# Tuning a minibinder against flavodoxin, side chain by side chain

The starting design was an 88-residue minibinder that sat against its target with an extended loop and the face of several strands. The target was flavodoxin, a small electron-transfer protein, from an uncultured Dialister species. All structures and outcomes here were computed, and none has been tested at the bench.

Target sequence: MKEKIGILYYSLSGHTKKIAEEIKAVTGGDLIPISTVKAYPADYEELVEKGQEEVEKGIMPALLDVPNLSSYTFLFAGSPTWWYTMAPAMKSFLSGGNLAGKKMAFFTTHEGWPGKGPSHMASLAKKGKALVQGEGLAVRFSGSRQVTPAEEVRSWAADVSE

Starting binder: GKSELDRIAEELKEEQKKMLDNIGGLFVKAFIDEDGNKAYKVAYPKNPEGYSPKAQELLKQLKEYAKKHKVLEKKEKEEYVDLVLVVQ

Folding the sequences together gives this model.
């Protein structure tokens, strides 16, 4: 019996969204973007400092319109890398409950230093009793260019969702 | 003139601007400390091996500078270091 697959992601620059779309291409899963109720500052220095504060203090910003996910038997969850871990929006989602018994796999996007985002996401999901599938994937970009080949993303996605 | 620390910080900031999806992967901010001196906050990875050769060299220069000058603050985190240096 086939899994019903959701592909949940937070994306600010569009890179994480791009990878979510690559996963959809091989799995047929539904794209589920999440966003914060309060927008982050447009100014880069303000954004980076706000991100540091939230990551260091464990702040979990309120999320806008997260749909009911109970029908999905498998979820991919994807985040950009903020301060060497998942973005606070993804922490909010993974801490929000309703993950028990759900199969999950994790991916991040980064520009040269992946940090520990995938392992931190997996650990948080396990605390919520999710069934973590395979190893997480950290996808590298260089500016607008995807360095980790799309074929690697697709192979990983097919493997962990099998 | 422009000090050695100013040059290192300005060049690091140019490398920082090339990072679109690593919020906080490299961060440089100038400020004025409580005594009125120009200072820099720099956040950098403990293992910068995935960064450009230029960024890696600049971080090496920053670390050597910090060995020879007063460090106002150094905080070691799991994956990165926060460093505060005053322009001399």
């Amino acid at each position: 019996m086939k899994e019903k697959i959701g592909i949940l992601y937070y994306s600010l620059s569009g890179h994480t969204k791009k990878i979510a779309e690559e996963i959809k291409a091989v799995t047929g899963g539904d794209l589920i973007p999440i966003s914060t109720v309060k927008a982050y500052p447009a100014d880069y220095e303000e954004l980076v400092e706000k991100g540091q504060e939230e990551v260091e203090k464990g702040i979990m910003p309120a999320l806008l319109d997260v749909p009911n996910l109970s029908s999905y038997t498998f979820l991919f969850a994807g985040s950009p890398t903020w301060w060497y871990t998942m973005a606070p929006a993804m922490k909010s989602f993974l801490s929000g409950g309703n993950l028990a018994g759900k199969k999950m796999a994790f991916f991040t996007t980064h520009e040269g230093w992946p940090g520990k985002g995938p392992s931190h996401m997996a650990s948080l999901a396990k605390k919520g009793k999710a069934l973590v599938q395979g190893e997480g994937l950290a996808v590298r970009f260089s500016g607008s260019r995807q360095v980790t080949p799309a074929e690697e993303v697709r192979s990983w996605a097919a493997d962990v969702s099998e | 003139g422009k000090s050695e620390l100013d040059r290192i910080a300005e060049e690091l900031k140019e490398e920082q601007k090339k990072m679109l999806d690593n919020i906080g992967g490299l961060f440089v901010k100038a400020f004025i400390d409580e005594d009125g001196n120009k200072a820099y906050k720099v956040a950098y990875p403990k293992n910068p091996e995935g960064y450009s050769p230029k960024a890696q060299e600049l971080l090496k220069q920053l670390k050597e500078y910090a060995k020879k000058h007063k460090v106002l603050e150094k905080k070691e985190k799991e994956e990165y270091v926060d460093l505060v240096l005053v322009v001399q």

In the binder's loop, Asp21 hydrogen-bonded to target Ser13 and Thr109, Asn22 bonded to the target backbone from Glu111 to Trp113, and Ile23 nestled against target Leu47, Val48 and Trp82. From the strands, binder Phe27, Ala43, Pro45 and Tyr80 covered the target's aromatic Trp83, Tyr84 and Trp113. Binder lysines paired with Glu45, Glu49 and Glu56 along an acidic target helix.

Each variant was made from, and compared with, the best design so far, called the parent sequence.

## 1. K29F

Binder Lys29, on the first strand, formed a salt bridge with target Glu49. Replacing it with phenylalanine was predicted to be deleterious, and the parent sequence stayed. The variant could not be placed reliably on the target, so loss of the charge pair is only a plausible explanation.

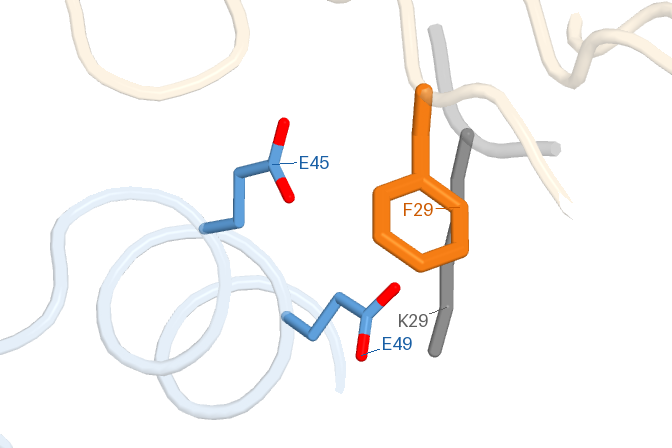
K29F near target Glu45 and Glu49, with the old side chain in gray, the new one in orange and target residues in blue. The close-ups each come from a single predicted structure, whose polar contacts are dashed; a bond that most other predictions lack is treated as absent in the text.

## 2. Y51F

Binder Tyr51 lay in a loop against target Gly112 and Trp113. With phenylalanine there, the modelled interface improved greatly, and this variant became the parent sequence.

Phe51 kept only the Trp113 contact. Elsewhere, binder Lys17 and Lys18 took over from Gln16 at target Tyr44, and binder Met19 met Trp113 as Asn47 left it. Removing the hydroxyl may have suited this nonpolar spot and let the binder settle differently.

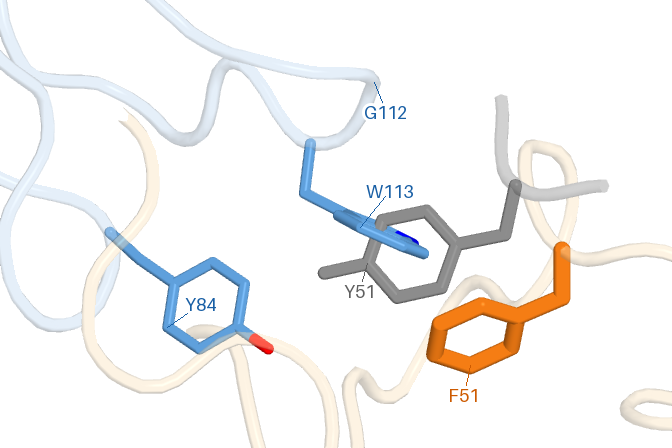
Y51F beside target Tyr84, Gly112 and Trp113.

## 3. K29F

In the new parent sequence, binder Lys29 still paired with target Glu49. Phenylalanine in this background ranked far worse.

The ring only grazed target Glu45 and Glu49, and binder residues 17 to 19 lost contacts with target Tyr44. An uncharged ring probably had little to offer carboxylates that had been matched by a lysine.

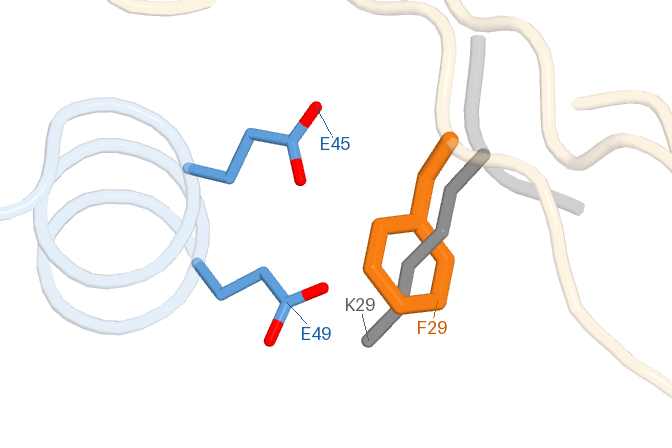
K29F with target Glu45 and Glu49.

## 4. K77F

Binder Lys77, in a loop, rested against target Glu56. A phenylalanine substitution was expected to hurt and was not kept.

Phe77 still touched Glu56, while binder Asp21 lost contact with target His110. Placing a bulky hydrophobic group beside an acid may have been costly, although the contacts gave no clear cause.

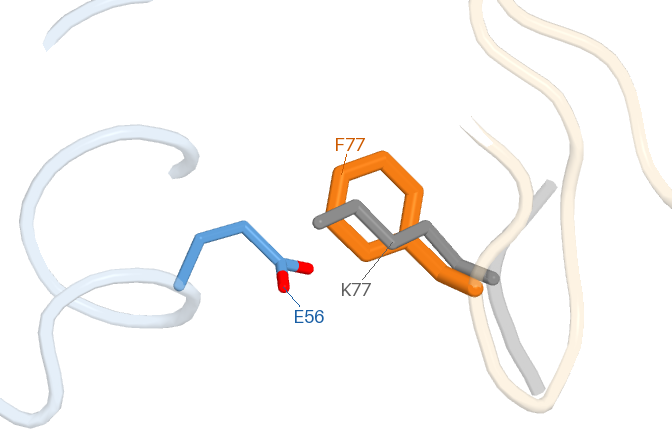
K77F next to target Glu56.

## 5. F27L

Binder Phe27 stretched from the first strand across Glu45, Val48 and Glu49 of the target helix. The leucine variant was predicted to bind much more weakly.

Leu27 touched target Val48 and Trp83 but neither glutamate, and binder Lys17 and Lys18 came away from target Tyr44. Hydrophobicity alone was apparently not enough: a broad, flat ring can cover more of a helix than a branched side chain.

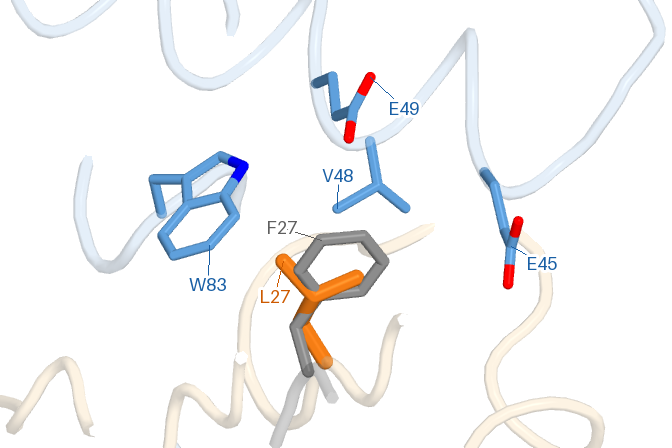
F27L among target Glu45, Val48, Glu49 and Trp83.

## 6. P45G

Binder Pro45, on the second strand, leaned on target Tyr84 and Trp113. When it became glycine, the modelled interface deteriorated sharply.

Gly45 hardly reached Trp113, and binder contacts with target Tyr44 were lost as well. Proline rings sit well against aromatic faces and restrain the backbone, so glycine probably gave up both surface and rigidity.

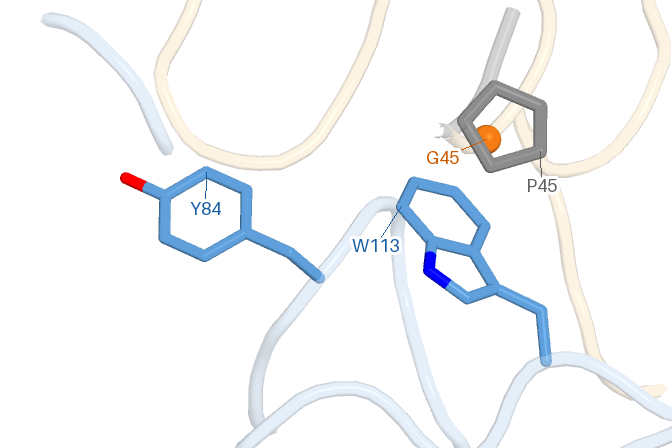
P45G alongside target Tyr84 and Trp113.

## 7. Y80N

Binder Tyr80, on the fourth strand, hydrogen-bonded to target Gln52 and Glu56 while lying against Trp83 and Tyr84. Asparagine was predicted to be strongly deleterious.

Asn80 retained only the Tyr84 contact. Although asparagine can form hydrogen bonds, it was probably too short to reach the helix and too small to replace the ring.

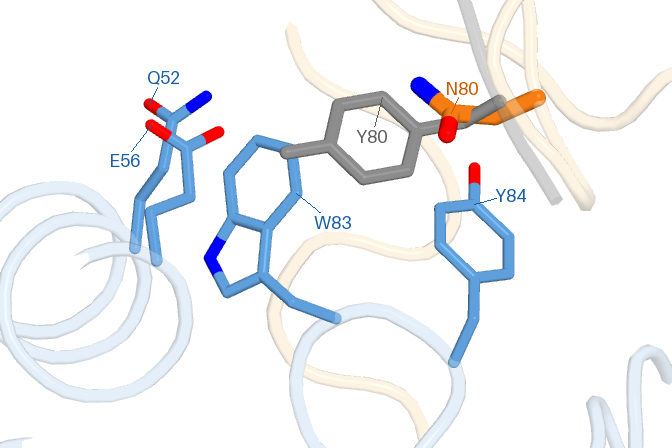
Y80N with target Gln52, Glu56, Trp83 and Tyr84.

## 8. P45L

This substitution put leucine in place of binder Pro45, the neighbor of target Tyr84 and Trp113. The variant ranked far worse.

Leu45 held on to Trp113 but not Tyr84, and binder Lys17 and Lys18 again left target Tyr44. Since both a smaller and a larger residue fared badly, proline's particular shape and backbone constraint seem to have mattered.

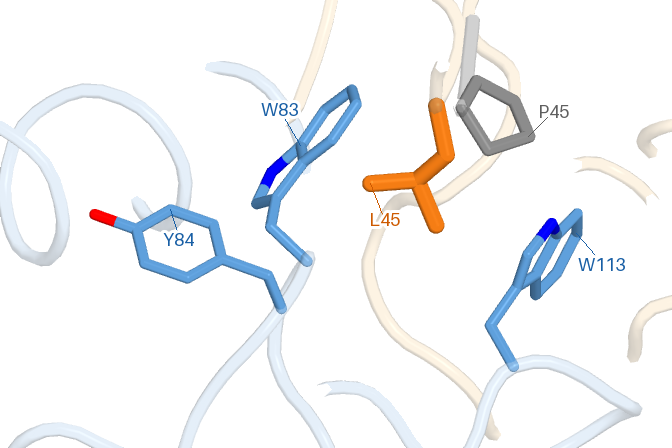
P45L near target Trp83, Tyr84 and Trp113.

## 9. D82Q

Binder Asp82, on the fourth strand, hydrogen-bonded to target Gln52 but sat close to the similarly negative Glu56. Glutamine was predicted to be beneficial, making Y51F/D82Q the parent sequence.

Gln82 preserved the hydrogen bond without the charge repulsion, a likely reason for the gain. Binder Lys41 also gained a salt bridge to target Glu49, and binder Asn47 a backbone hydrogen bond with target Trp113, although binder Gly25 lost its bond to target Tyr84.

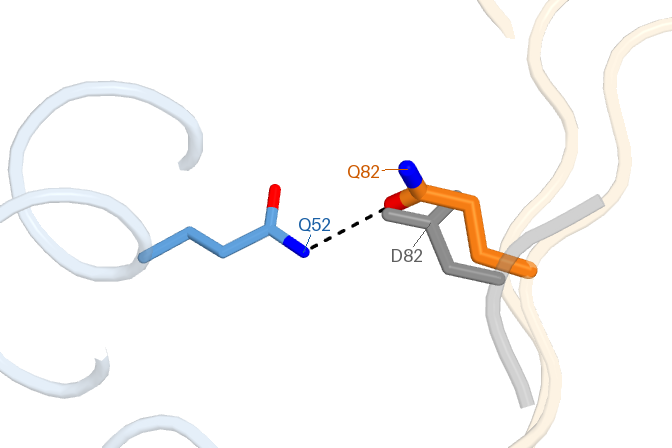
D82Q beside target Gln52.

## 10. K29F

With Gln82 in place, binder Lys29 remained salt-bridged to target Glu49. Changing it to phenylalanine gave a variant predicted to bind more weakly.

Phe29 lay against target Glu45 instead. The substitution had now ranked lower in three backgrounds, which supports the idea that this acidic stretch favors a positive partner.

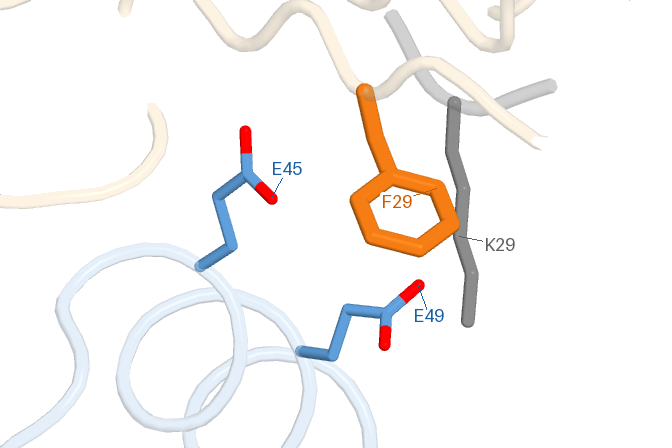
K29F alongside target Glu45 and Glu49.

## 11. K77G

Binder Lys77 by now only brushed target Glu56. Swapping it for glycine was predicted to be neutral, and the parent sequence was retained.

Gly77 made no lasting contact with the target. The lysine apparently contributed little at this stage, so the earlier K77F penalty may have come more from adding a ring than from removing a charge.

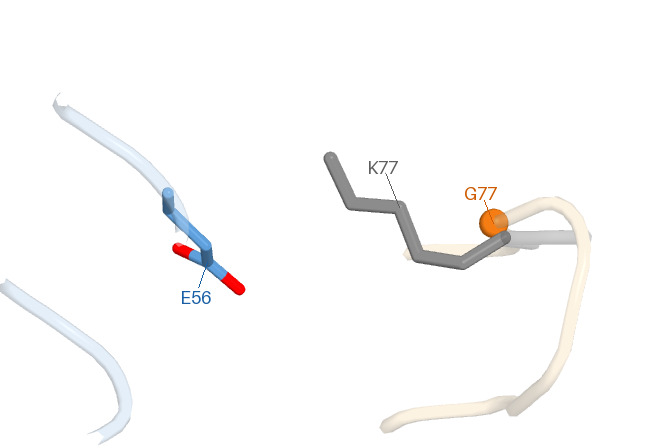
K77G near target Glu56.

## 12. G50W

Binder Gly50, a loop residue, had only glancing contact with target Trp113. The tryptophan variant ranked worse.

Trp50 spread across target Tyr84, Trp113, Pro114 and Gly115 and made a backbone hydrogen bond with Trp113, while binder Asn47 lost its own. The added contacts did not explain the result. Perhaps the loop needed glycine's flexibility, or making room for the indole strained the fit.

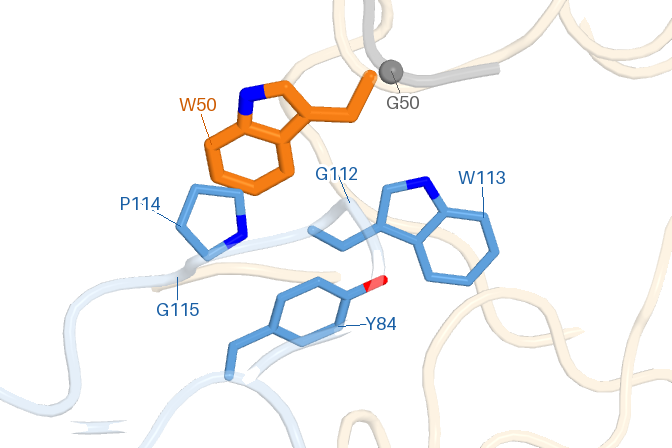
G50W, with the old binder overlaid on the new pose, among target Tyr84, Gly112, Trp113, Pro114 and Gly115.

## 13. Y80I

Binder Tyr80 still linked target Gln52 and Glu56 with Trp83 and Tyr84. An isoleucine substitution was expected to hurt considerably.

Ile80 lost all those partners and touched target Trp113 instead, while binder Lys18 and Met19 lost contacts with target Tyr44. Neither a polar nor an aliphatic replacement had served, suggesting that the site needed tyrosine's combination of a ring and a far-reaching hydroxyl.

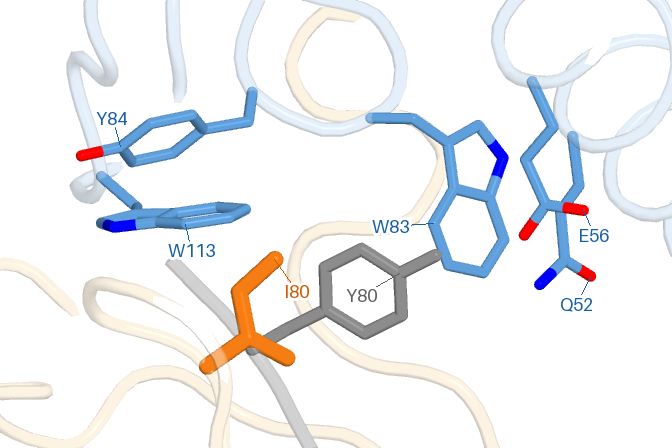
Y80I with target Gln52, Glu56, Trp83, Tyr84 and Trp113.

## 14. E78R

Binder Glu78 formed a salt bridge from its loop to target Lys116. With the charge reversed to arginine, the variant ranked about the same and was not carried forward.

Arg78 scarcely met Lys116, and binder Glu79 lost its contact there too. The salt bridge was presumably worth little, as is common when water can readily surround both charges.

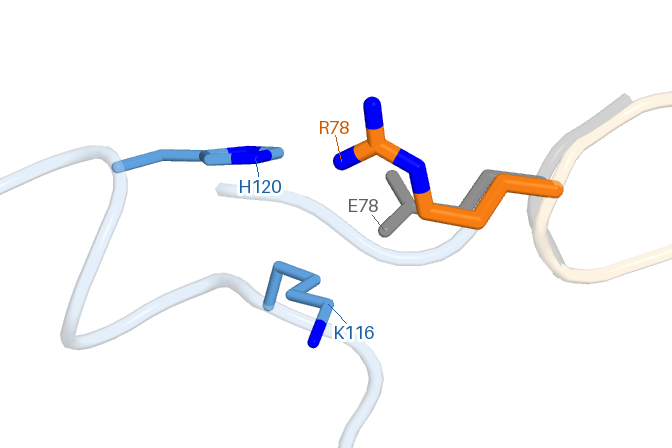
E78R near target Lys116 and His120.

## 15. I23L

Binder Ile23 sat against target Leu47, Val48 and Trp82, with its backbone hydrogen-bonded to those of target Thr81 and Trp83. The leucine variant was predicted to bind more tightly, and I23L/Y51F/D82Q became the parent sequence.

Leu23 kept all these interactions and also reached target Tyr44, while binder Gly25 regained its backbone bond to target Tyr84. Moving the side chain's branch farther from the backbone probably filled this hydrophobic site better.

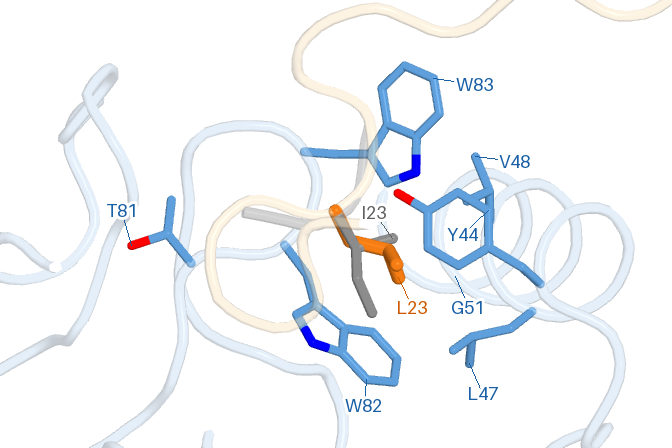
I23L among target Tyr44, Leu47, Val48, Gly51, Thr81, Trp82 and Trp83.

## 16. F51W

Binder Phe51 rested on target Trp113. Enlarging it to tryptophan made the modelled interface deteriorate markedly, so phenylalanine stayed.

Trp51 only skimmed target Gly112 and Trp113, and binder Lys18 and Met19 lost contacts with target Tyr44. Tyrosine and tryptophan are both larger and more polar than phenylalanine, and either property may have disturbed how the binder sat.

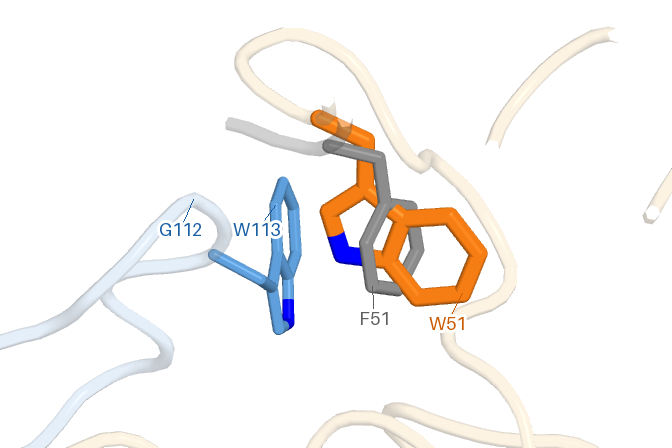
F51W, with the old binder overlaid on the new pose, beside target Gly112 and Trp113.

## 17. E79D

Binder Glu79, in a loop, lay against target Tyr84 and Lys116. Shortening it to aspartate was predicted to be neutral, leaving the parent sequence unchanged.

Asp79 still touched Tyr84 and formed a salt bridge with Lys116. As at position 78, pairing with this lysine appeared to make little difference.

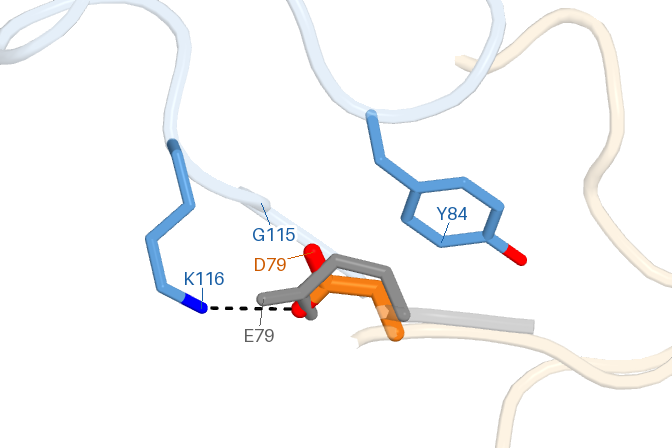
E79D with target Tyr84, Gly115 and Lys116.

## What this flavodoxin wants from a binder

The best design was I23L/Y51F/D82Q, which ranked far better than the start and had a confidently predicted interface.

Final binder: GKSELDRIAEELKEEQKKMLDNLGGLFVKAFIDEDGNKAYKVAYPKNPEGFSPKAQELLKQLKEYAKKHKVLEKKEKEEYVQLVLVVQ

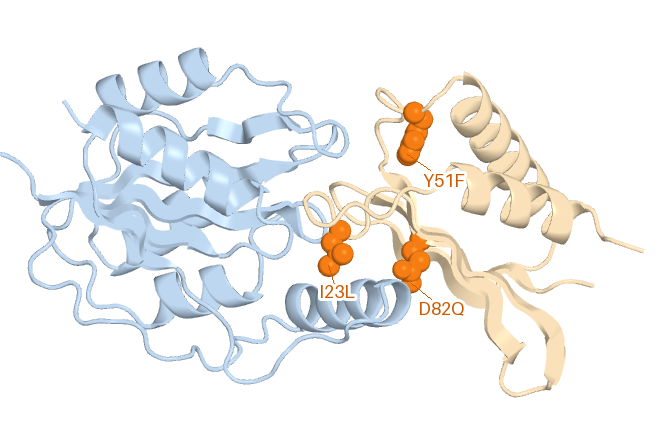
The final complex, with the target in pale blue, the binder in pale orange and the side chains changed by I23L/Y51F/D82Q as orange spheres.

The predictions favor a binder whose loop places leucine at position 23 among target Tyr44, Leu47, Val48 and Trp82. Beside it, binder Asp21 and Asn22 supplied a hydrogen-bond network, though neither was varied. Contacts between binder residues 17 to 19 and target Tyr44 were eroded in every variant that ranked far worse, so they may signal a well-seated loop.

Around that loop, the favored binder residues are phenylalanine at 27 to cover the target helix, proline at 45 and phenylalanine at 51 against target Trp113, and tyrosine at 80 to bridge the aromatic patch and the helix. Facing the helix's glutamates, the predictions prefer lysine at 29 and a neutral hydrogen-bonding glutamine at 82. Binder positions 77 to 79 were more forgiving, with the exception of phenylalanine at 77.

The predictions argue against an acid at binder position 82, phenylalanine in place of the lysine at 29, and tryptophan at 50 or 51. They also discourage giving up the rings at 27, 45 and 80. What they favor on this surface is modest adjustment of shape and polarity that keeps the central contacts in place.